The target is a site-specific integrase from Actinomycetes.

Target sequence: MVSGEEEQRDLAALVVPAAGALVTTDDRWEPYRLVDREGAAVEGVASFFRELQAAGRSRATVRSYGLDLLRWFRFLWAIEVCWDRATRVEARDFCRWLLIAG

Starting minibinder sequence: MKKFLEELLEELKKSFPAPSPIFKPIFEFQFEQALKKLKDSGDKEEAKELYKLAKEYVRKYYDSDDEDFKEFEEFFEELFEKIFEQ

Folding the sequences together gives this model.
């Protein structure tokens, strides 16, 4: 058990499964939905997508945003951190992981 | 949340040779959720401060001529006005 350690994550050894998905829906007011590995809608993302549409962002932009958020959530799920608990450590680690995973 | 936004913006600056476009959706999502939390707790003054700080940090770390910077600013203004008009 490694509880209490302050060491950095081993990002080169980190496995980030292709969990969850960005799915299309039949609802023109919600063309895309971000779902987690249980198929449940990721909290807050549906309302965020509505804000993007209300701000005039295109359907293509919402899709692109959804794919980018999916990469962020997949990373967070792999390191077991809730998105609303992420700190500078998670932001740094995500940036480094993106460079490794390319 | 304020510390996360600061660190994300600093990492965006460091990571310009990396896939920097991915951070715009992440920052916008995290910021929007933070504002909603502050509105829900009734802490509108802290929400105003978060908005000011987010705007200042974006200006500090993005080239002001960047089209993505203008989209950040417009989204933040529209979102903040929507939240503020309750």
């Amino acid at each position: 058990m490694v509880s209490g350690e302050e060491e950095q994550r081993d990002l080169a050894a980190l496995v980030v499964p292709a969990a969850g998905a960005l799915v299309t829906t039949d609802d023109r007011w919600e063309p895309y939905r971000l779902v987690d590995r249980e198929g449940a809608a990721v909290e807050g993302v549906a309302s965020f997508f509505r804000e993007l549409q209300a701000a005039g962002r295109s359907r293509a932009t919402v899709r692109s945003y959804g794919l980018d958020l999916l990469r962020w959530f997949r990373f967070l799920w792999a390191i077991e951190v809730c998105w609303d608990r992420a700190t500078r450590v998670e932001a740094r680690d995500f940036c480094r992981w993106l460079l490794i995973a390319g | 949340m304020k510390k996360f936004l600061e660190e994300l913006l600093e990492e965006l600056k460091k990571s310009f040779p990396a896939p920097s476009p991915i951070f715009k959706p992440i920052f916008e999502f995290q910021f929007e959720q933070a504002l909603k939390k502050l509105k829900d707790s009734g802490d509108k003054e802290e929400a105003k401060e978060l908005y000011k700080l987010a705007k200042e940090y974006v200006r500090k770390y993005y080239d002001s001529d960047d089209e993505d910077f203008k989209e950040f600013e417009e989204f933040f203004e529209e979102l903040f006005e929507k939240i503020f008009e309750q």

All structures and the effects of all changes are computed predictions, not measurements.

## Design 1

Changing binder phenylalanine 29 to lysine and glutamate 78 to isoleucine is predicted to be strongly deleterious relative to the starting sequence, which remains the reference, the best design so far. Phe29, in binder helix 2, sits among target Gly44, Val45, Phe48, Leu69, Phe73 and Trp83, whereas Glu78, in binder helix 4, only grazes target Ala55. The variant cannot be placed reliably. Burying a charge in a hydrophobic pocket is the likelier cause, though the changes are not separated.

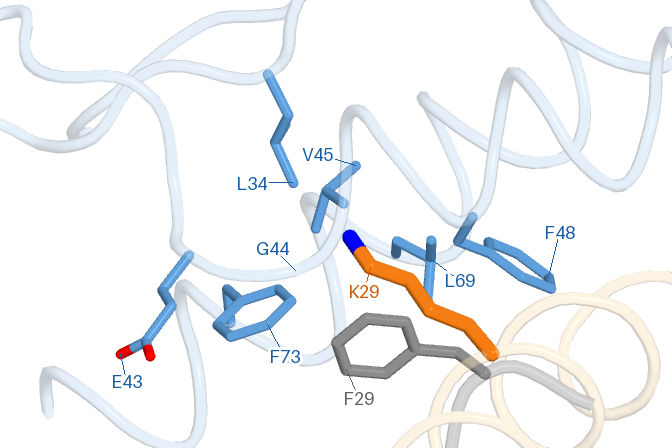
Phenylalanine 29 to lysine, overlaid on the reference pose, with the old side chain gray, the new one orange and target residues including Val45, Phe48 and Leu69 blue. Here and below, any dashes link polar atoms that lie close in one sampled model; only those that persist from model to model count as bonds in the text.

## Design 2

With binder alanine 18 changed to methionine and glutamine 33 to threonine, the modelled interface deteriorates. Loop position 18 makes no lasting target contact with either side chain. Binder Gln33 hydrogen-bonds to the backbone of target Gly44 and rests against target Trp83. Threonine keeps only the latter contact, probably being too short to reach the backbone.

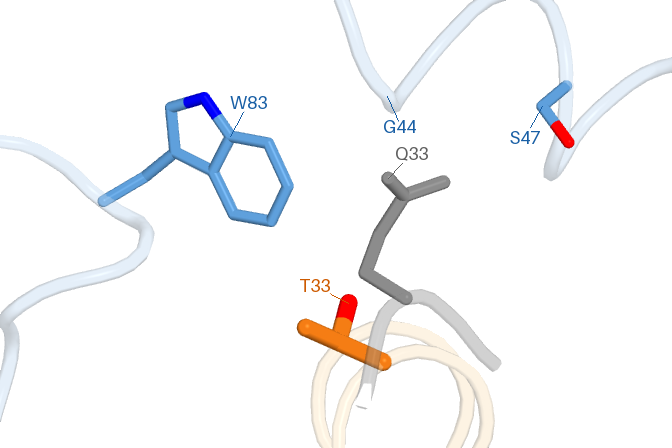
Glutamine 33 to threonine, with target Gly44, Ser47 and Trp83.

## Design 3

Changing binder isoleucine 22 to lysine and phenylalanine 75 to isoleucine is computed to be unfavorable. Binder Ile22 lies against target Asp68, Arg71 and Leu98, and lysine trades that packing for a positive charge near the arginine. Binder Ile75 loses the ring's contacts with target Phe48 and Leu52. The pose shifts, and either repulsion or lost packing could be responsible.

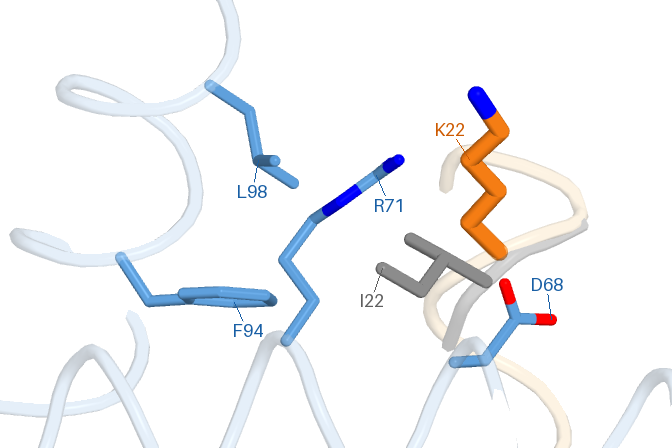
Isoleucine 22 to lysine, with target Asp68, Arg71, Phe94 and Leu98.

## Design 4

Changing binder alanine 18 to isoleucine and lysine 82 to tyrosine is predicted to be neutral, and neither is kept. Position 18 again stays clear of the target. In binder helix 4, Lys82 forms a salt bridge with target Glu51, which tyrosine merely brushes, suggesting that this bridge is dispensable.

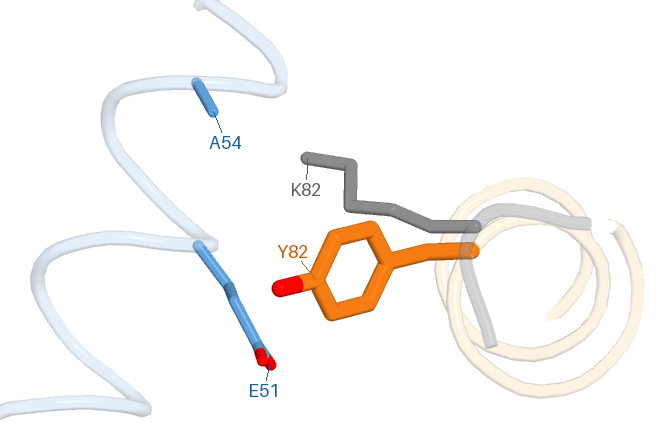
Lysine 82 to tyrosine, with target Glu51 and Ala54.

## Design 5

Changing binder lysine 36 to arginine leaves predicted affinity about level, so the reference stands. This helix 2 side chain gives up a hydrogen bond to target Ser47 for a salt bridge with target Glu51, apparently an even trade here.

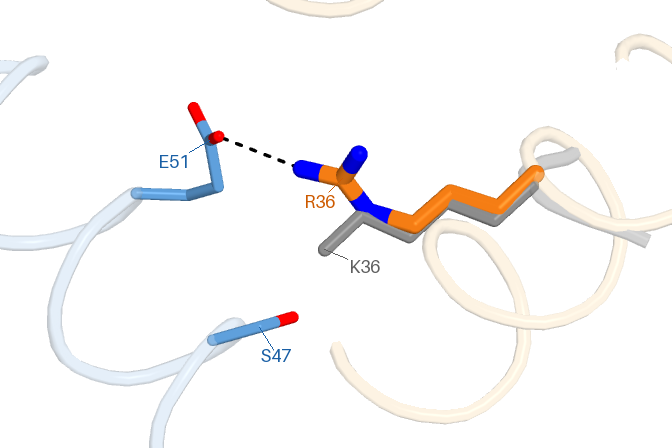
Lysine 36 to arginine, with target Ser47 and Glu51.

## Design 6

The binder changes phenylalanine 29 to isoleucine and lysine 82 to arginine are together predicted to be neutral and are not retained. Binder Ile29 loses target Gly44 and Phe73 but still reaches Val45, Phe48, Leu69 and Trp83, while binder Arg82 preserves the bridge to target Glu51. The pocket seems to accept a sizeable hydrophobic side chain without an aromatic ring.

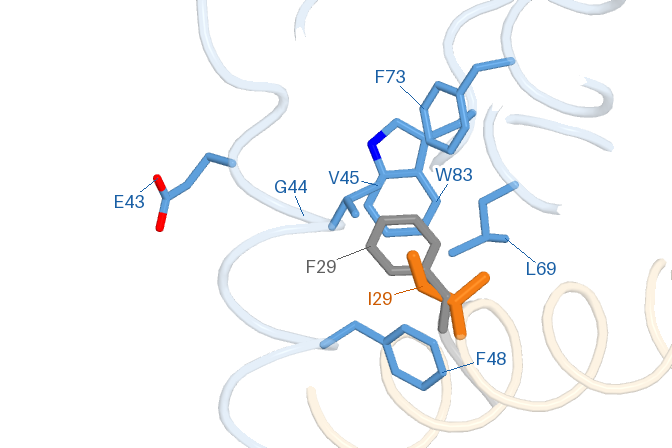
Phenylalanine 29 to isoleucine, with target Val45, Phe48, Leu69, Phe73 and Trp83.

## Design 7

Predicted affinity falls on changing binder phenylalanine 4 to methionine and lysine 24 to arginine. Phe4, in binder helix 1, nestles against target Trp72, Ala86, Thr87 and Ala91, but methionine only skims Ala86. Binder Arg24 behaves like the lysine, hydrogen-bonding to target Tyr65 near the like charge of target Arg57. The missing ring is therefore the more plausible cause.

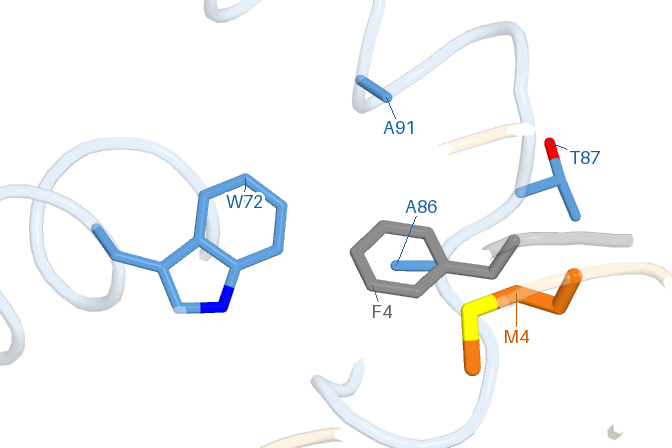
Phenylalanine 4 to methionine, with target Trp72, Ala86, Thr87 and Ala91.

## Design 8

Changing binder isoleucine 26 to asparagine is computed to be highly unfavorable. Ile26, in binder helix 2, lies against the rings of target Trp72 and Phe94, and with asparagine no dependable binding arrangement emerges. An amide probably pays to shed water here without finding hydrogen-bond partners in return.

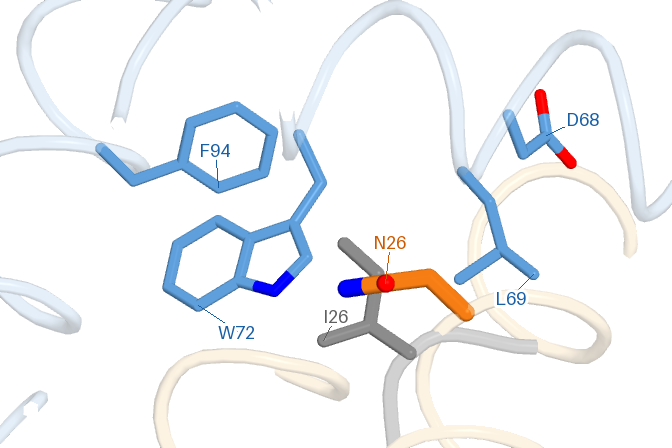
Isoleucine 26 to asparagine, overlaid on the reference pose, with target Asp68, Leu69, Trp72 and Phe94.

## Design 9

With binder methionine 1 changed to glycine and glutamate 78 to phenylalanine, the modelled interface improves, and both enter the reference. Glycine gives up the methionine's contact with target Trp83. Binder Phe78 covers target Ala54 and Ala55, where glutamate hardly reached Ala55. Alanines offer a shallow nonpolar surface suited to a ring, which may explain the gain, although a contribution from glycine cannot be excluded.

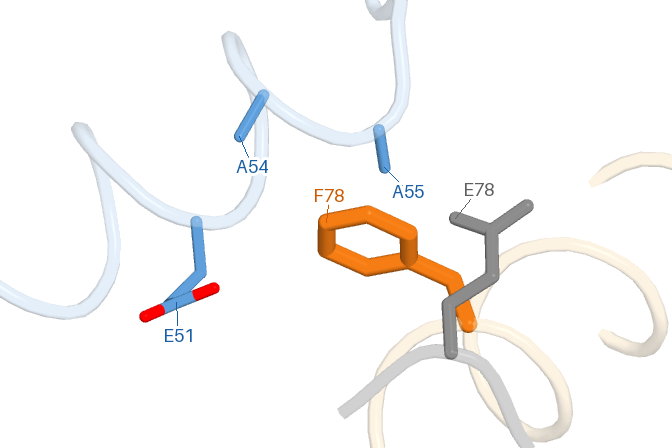
Glutamate 78 to phenylalanine, with target Glu51, Ala54 and Ala55.

## Design 10

Changing binder leucine 79 to valine is predicted to be beneficial and is carried forward. Leu79, in binder helix 4, touches target Glu51, whereas valine has no persistent target contact. Other contacts also disappear, including that of binder Phe75 with target Ala55, so the contacts do not explain the gain.

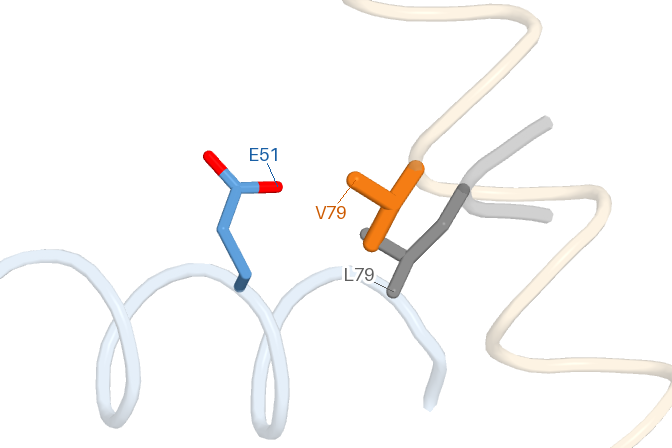
Leucine 79 to valine, with target Glu51.

## Design 11

Changing binder lysine 36 to arginine in the updated reference makes the modelled interaction weaker, and the change is dropped. As in design 5, a salt bridge with target Glu51 replaces the hydrogen bond to target Ser47. The trade seems to depend on the surrounding binder sequence, for reasons the contacts do not reveal.

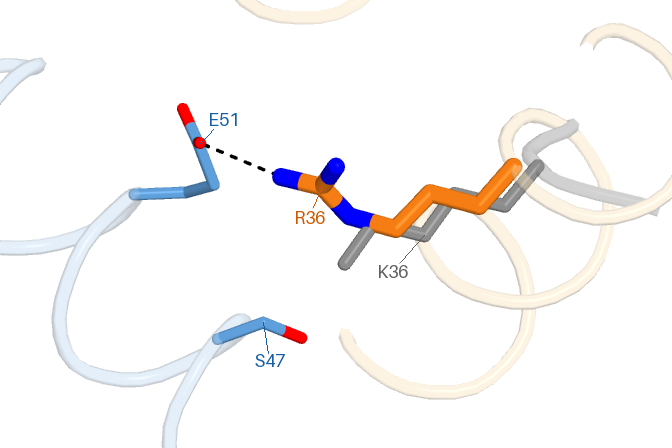
Lysine 36 to arginine, beside target Ser47 and Glu51.

## Design 12

Changing binder glutamate 32 to phenylalanine along with lysine 36 to arginine raises predicted affinity, and this becomes the reference. Binder Glu32 lies against target Phe48 and the similarly charged Glu51. Phenylalanine keeps both contacts, removes the charge conflict and adds target Ser47. Binder Arg36 now hydrogen-bonds to that serine, and binder Gln30 gains a hydrogen bond to the backbone of target Trp83. Since arginine alone is unfavorable in design 11, the gain appears to need Phe32, though whether arginine helps alongside it is unknown.

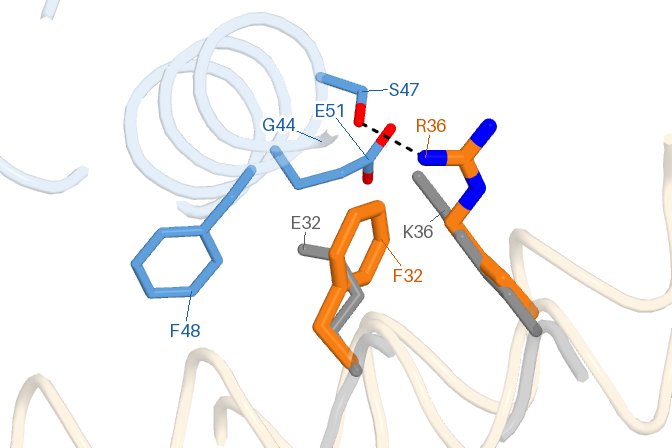
Glutamate 32 to phenylalanine and lysine 36 to arginine, with target Gly44, Ser47, Phe48 and Glu51.

## Design 13

With binder phenylalanine 29 changed to valine and arginine 36 to lysine, the modelled interface deteriorates sharply. Valine still meets target Val45, Phe48 and Leu69 but loses Phe73 and Trp83, and lysine makes only a glancing contact with target Ser47. The isoleucine of design 6 does reach target Trp83, so valine may be too small, though the change at 36 could share the blame.

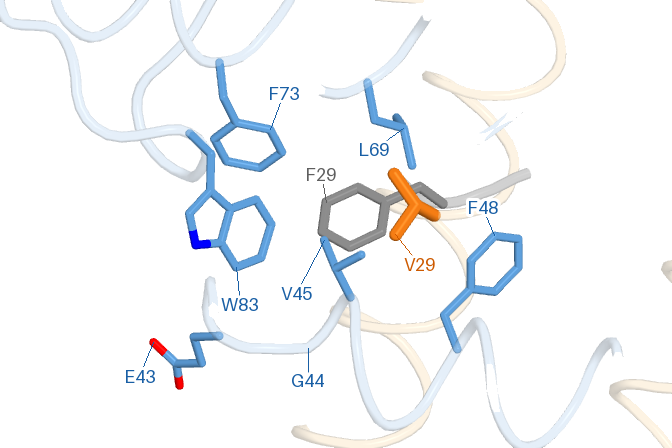
Phenylalanine 29 to valine, with target Val45, Phe48, Leu69, Phe73 and Trp83.

## Design 14

Changing binder lysine 24 to histidine and glutamine 33 to leucine is predicted to be strongly deleterious. Histidine avoids the like charge of target Arg57 but loses the hydrogen bond to target Tyr65 that lysine makes in this reference. Leucine stays against target Gly44 and Trp83, yet has no amide to bond with the Gly44 backbone. Either missing bond may matter.

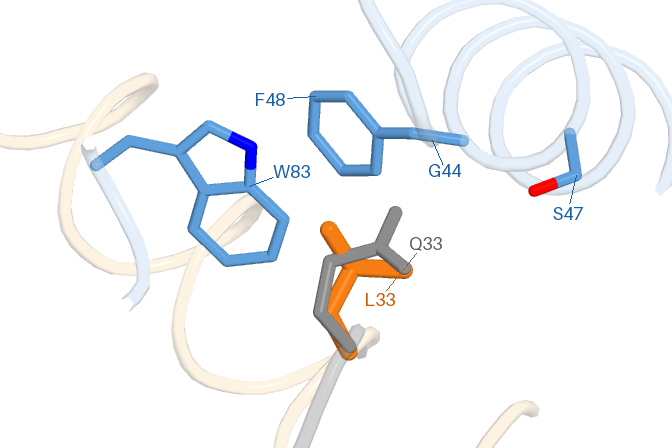
Glutamine 33 to leucine, with target Gly44, Ser47, Phe48 and Trp83.

## Design 15

On changing binder glutamate 11 to isoleucine and glutamine 33 to tyrosine, predicted affinity falls steeply. Binder Ile11 still touches target Arg88 and Arg92 but cannot form the salt bridge to Arg88, and binder Glu7 and Glu10 lose theirs too. Binder Tyr33 retains target Trp83 but not the bond to target Gly44. Polar pairing suffers on both helices, so neither change can be singled out.

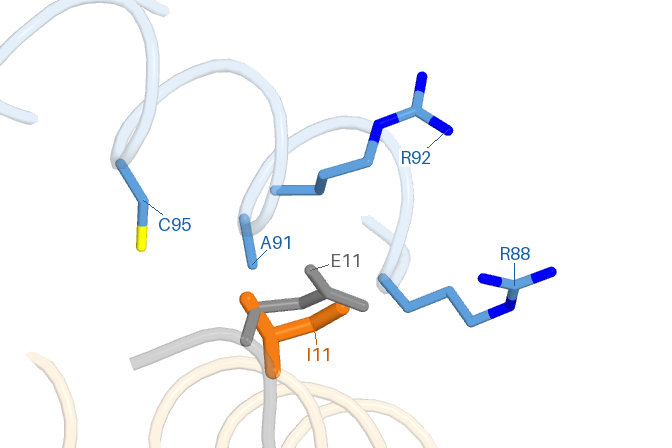
Glutamate 11 to isoleucine, with target Arg88, Ala91, Arg92 and Cys95.

## Design 16

Changing binder isoleucine 22 to leucine is computed to be unfavorable. Leucine keeps target Asp68, Phe94 and Leu98 but loses Arg71, and the bridge from binder Glu7 to target Arg88 disappears. As the side chains are isomers, shape seems to matter here beyond hydrophobicity.

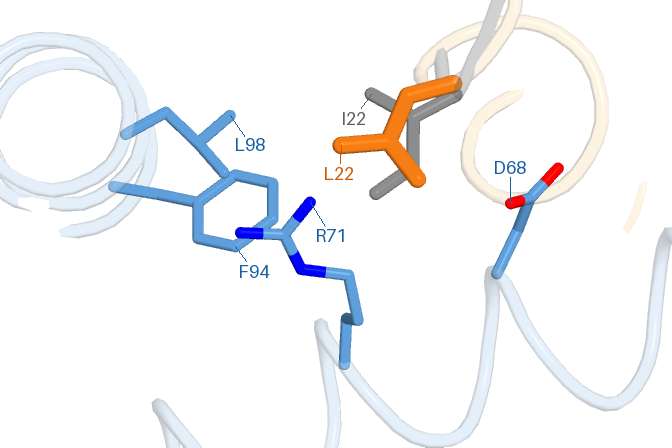
Isoleucine 22 to leucine, with target Asp68, Arg71, Phe94 and Leu98.

## Design 17

With binder proline 25 changed to alanine, the modelled interaction gets weaker. The proline ring, early in helix 2, fits against target Tyr65 and Asp68, while alanine reaches only Tyr65. The smaller contact surface is a likely cause, and proline's backbone rigidity may also count.

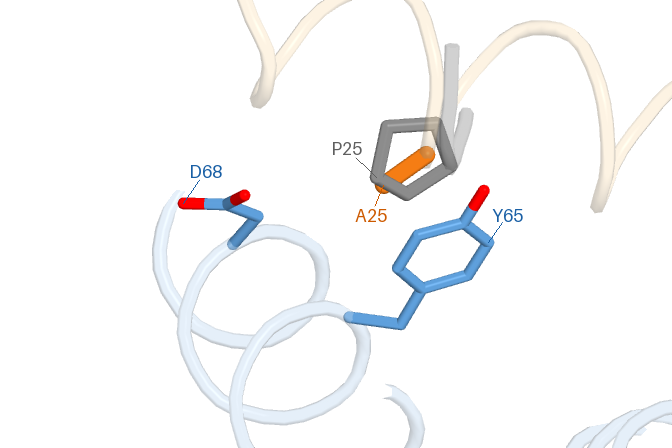
Proline 25 to alanine, with target Tyr65 and Asp68.

## Design 18

The binder changes phenylalanine 4 to tyrosine and phenylalanine 75 to leucine are computed to be highly unfavorable. Tyrosine leaves target Trp72 and Ala86 to lie against Thr87 and Arg88, perhaps because its hydroxyl suits the original site poorly. Binder Glu10 and Glu11 lose their bridges to that arginine. Leucine keeps target Leu52 but loses Phe48 and Glu51, so both changes may contribute.

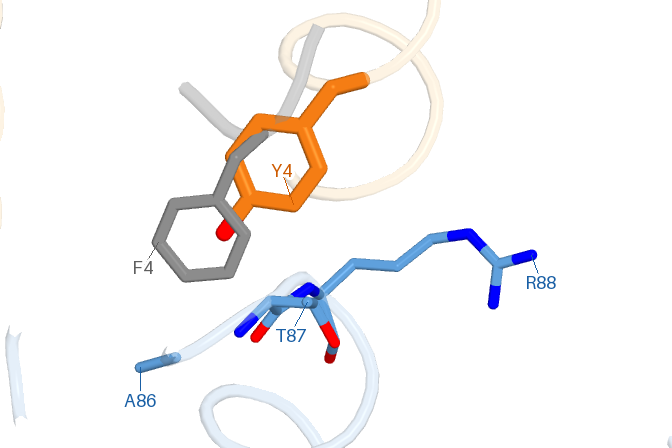
Phenylalanine 4 to tyrosine, with the old binder overlaid on the new pose, beside target Ala86, Thr87 and Arg88.

## Design 19

Changing binder isoleucine 22 to asparagine and phenylalanine 23 to methionine makes the modelled interaction much weaker. Asparagine loses target Arg71 and Phe94 and scarcely meets Asp68 and Leu98. Methionine holds target Phe94 and Cys95 but loses Leu98. Thinner hydrophobic packing probably underlies the decline, which comes with lost helix 1 contacts to target Trp72 and Arg88.

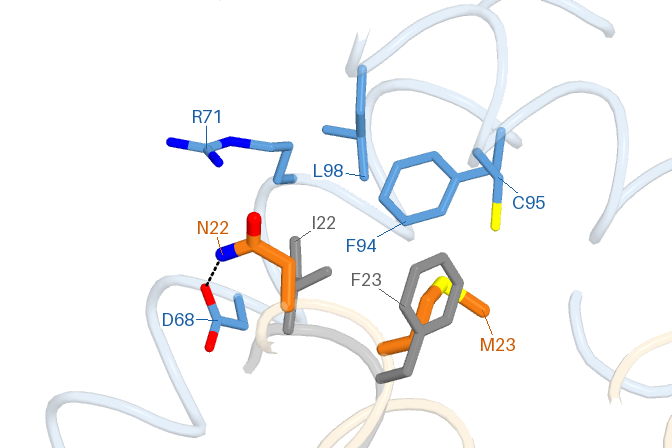
Isoleucine 22 to asparagine and phenylalanine 23 to methionine, with target Asp68, Arg71, Phe94, Cys95 and Leu98.

## What the predictions favor

Design 12 is the best overall, with a confidently modelled interface predicted to be far better than the starting one. It carries methionine 1 to glycine, glutamate 32 to phenylalanine, lysine 36 to arginine, glutamate 78 to phenylalanine and leucine 79 to valine.

Final sequence: GKKFLEELLEELKKSFPAPSPIFKPIFEFQFFQALRKLKDSGDKEEAKELYKLAKEYVRKYYDSDDEDFKEFEEFFEFVFEKIFEQ

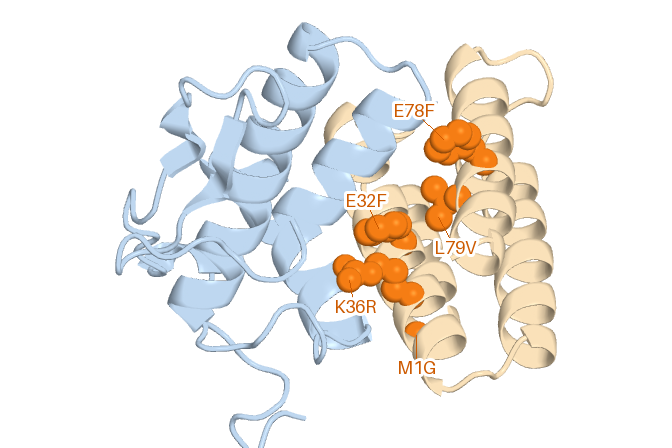
The final complex, with the target pale blue, the binder pale orange and side chains that differ from the start as orange spheres.

The predictions favor a closely fitted hydrophobic face on binder helix 2. Single changes support Ile22, Pro25 and Ile26. Paired changes suggest keeping binder Phe23 and filling position 29 with phenylalanine or isoleucine. Phenylalanine also appears preferable to glutamate at binder position 32, beside target Phe48 and Glu51, and possibly at 78, over target Ala54 and Ala55. Binder Phe4 and Phe75 seem worth retaining, and valine is favored over leucine at 79 without an evident reason.

Around this core, the predictions favor specific polar partners: binder Gln33 for the backbone of target Gly44, and helix 1 glutamates for target Arg88. Every design replacing Gln33 fares worse, though each carries a second change. Binder position 82 looks tolerant, and the effect of arginine at 36 depends on context. The predictions argue against charged or polar side chains at binder positions 22, 26 and 29, against shrinking 29 to valine, and against assuming that a conservative change is harmless.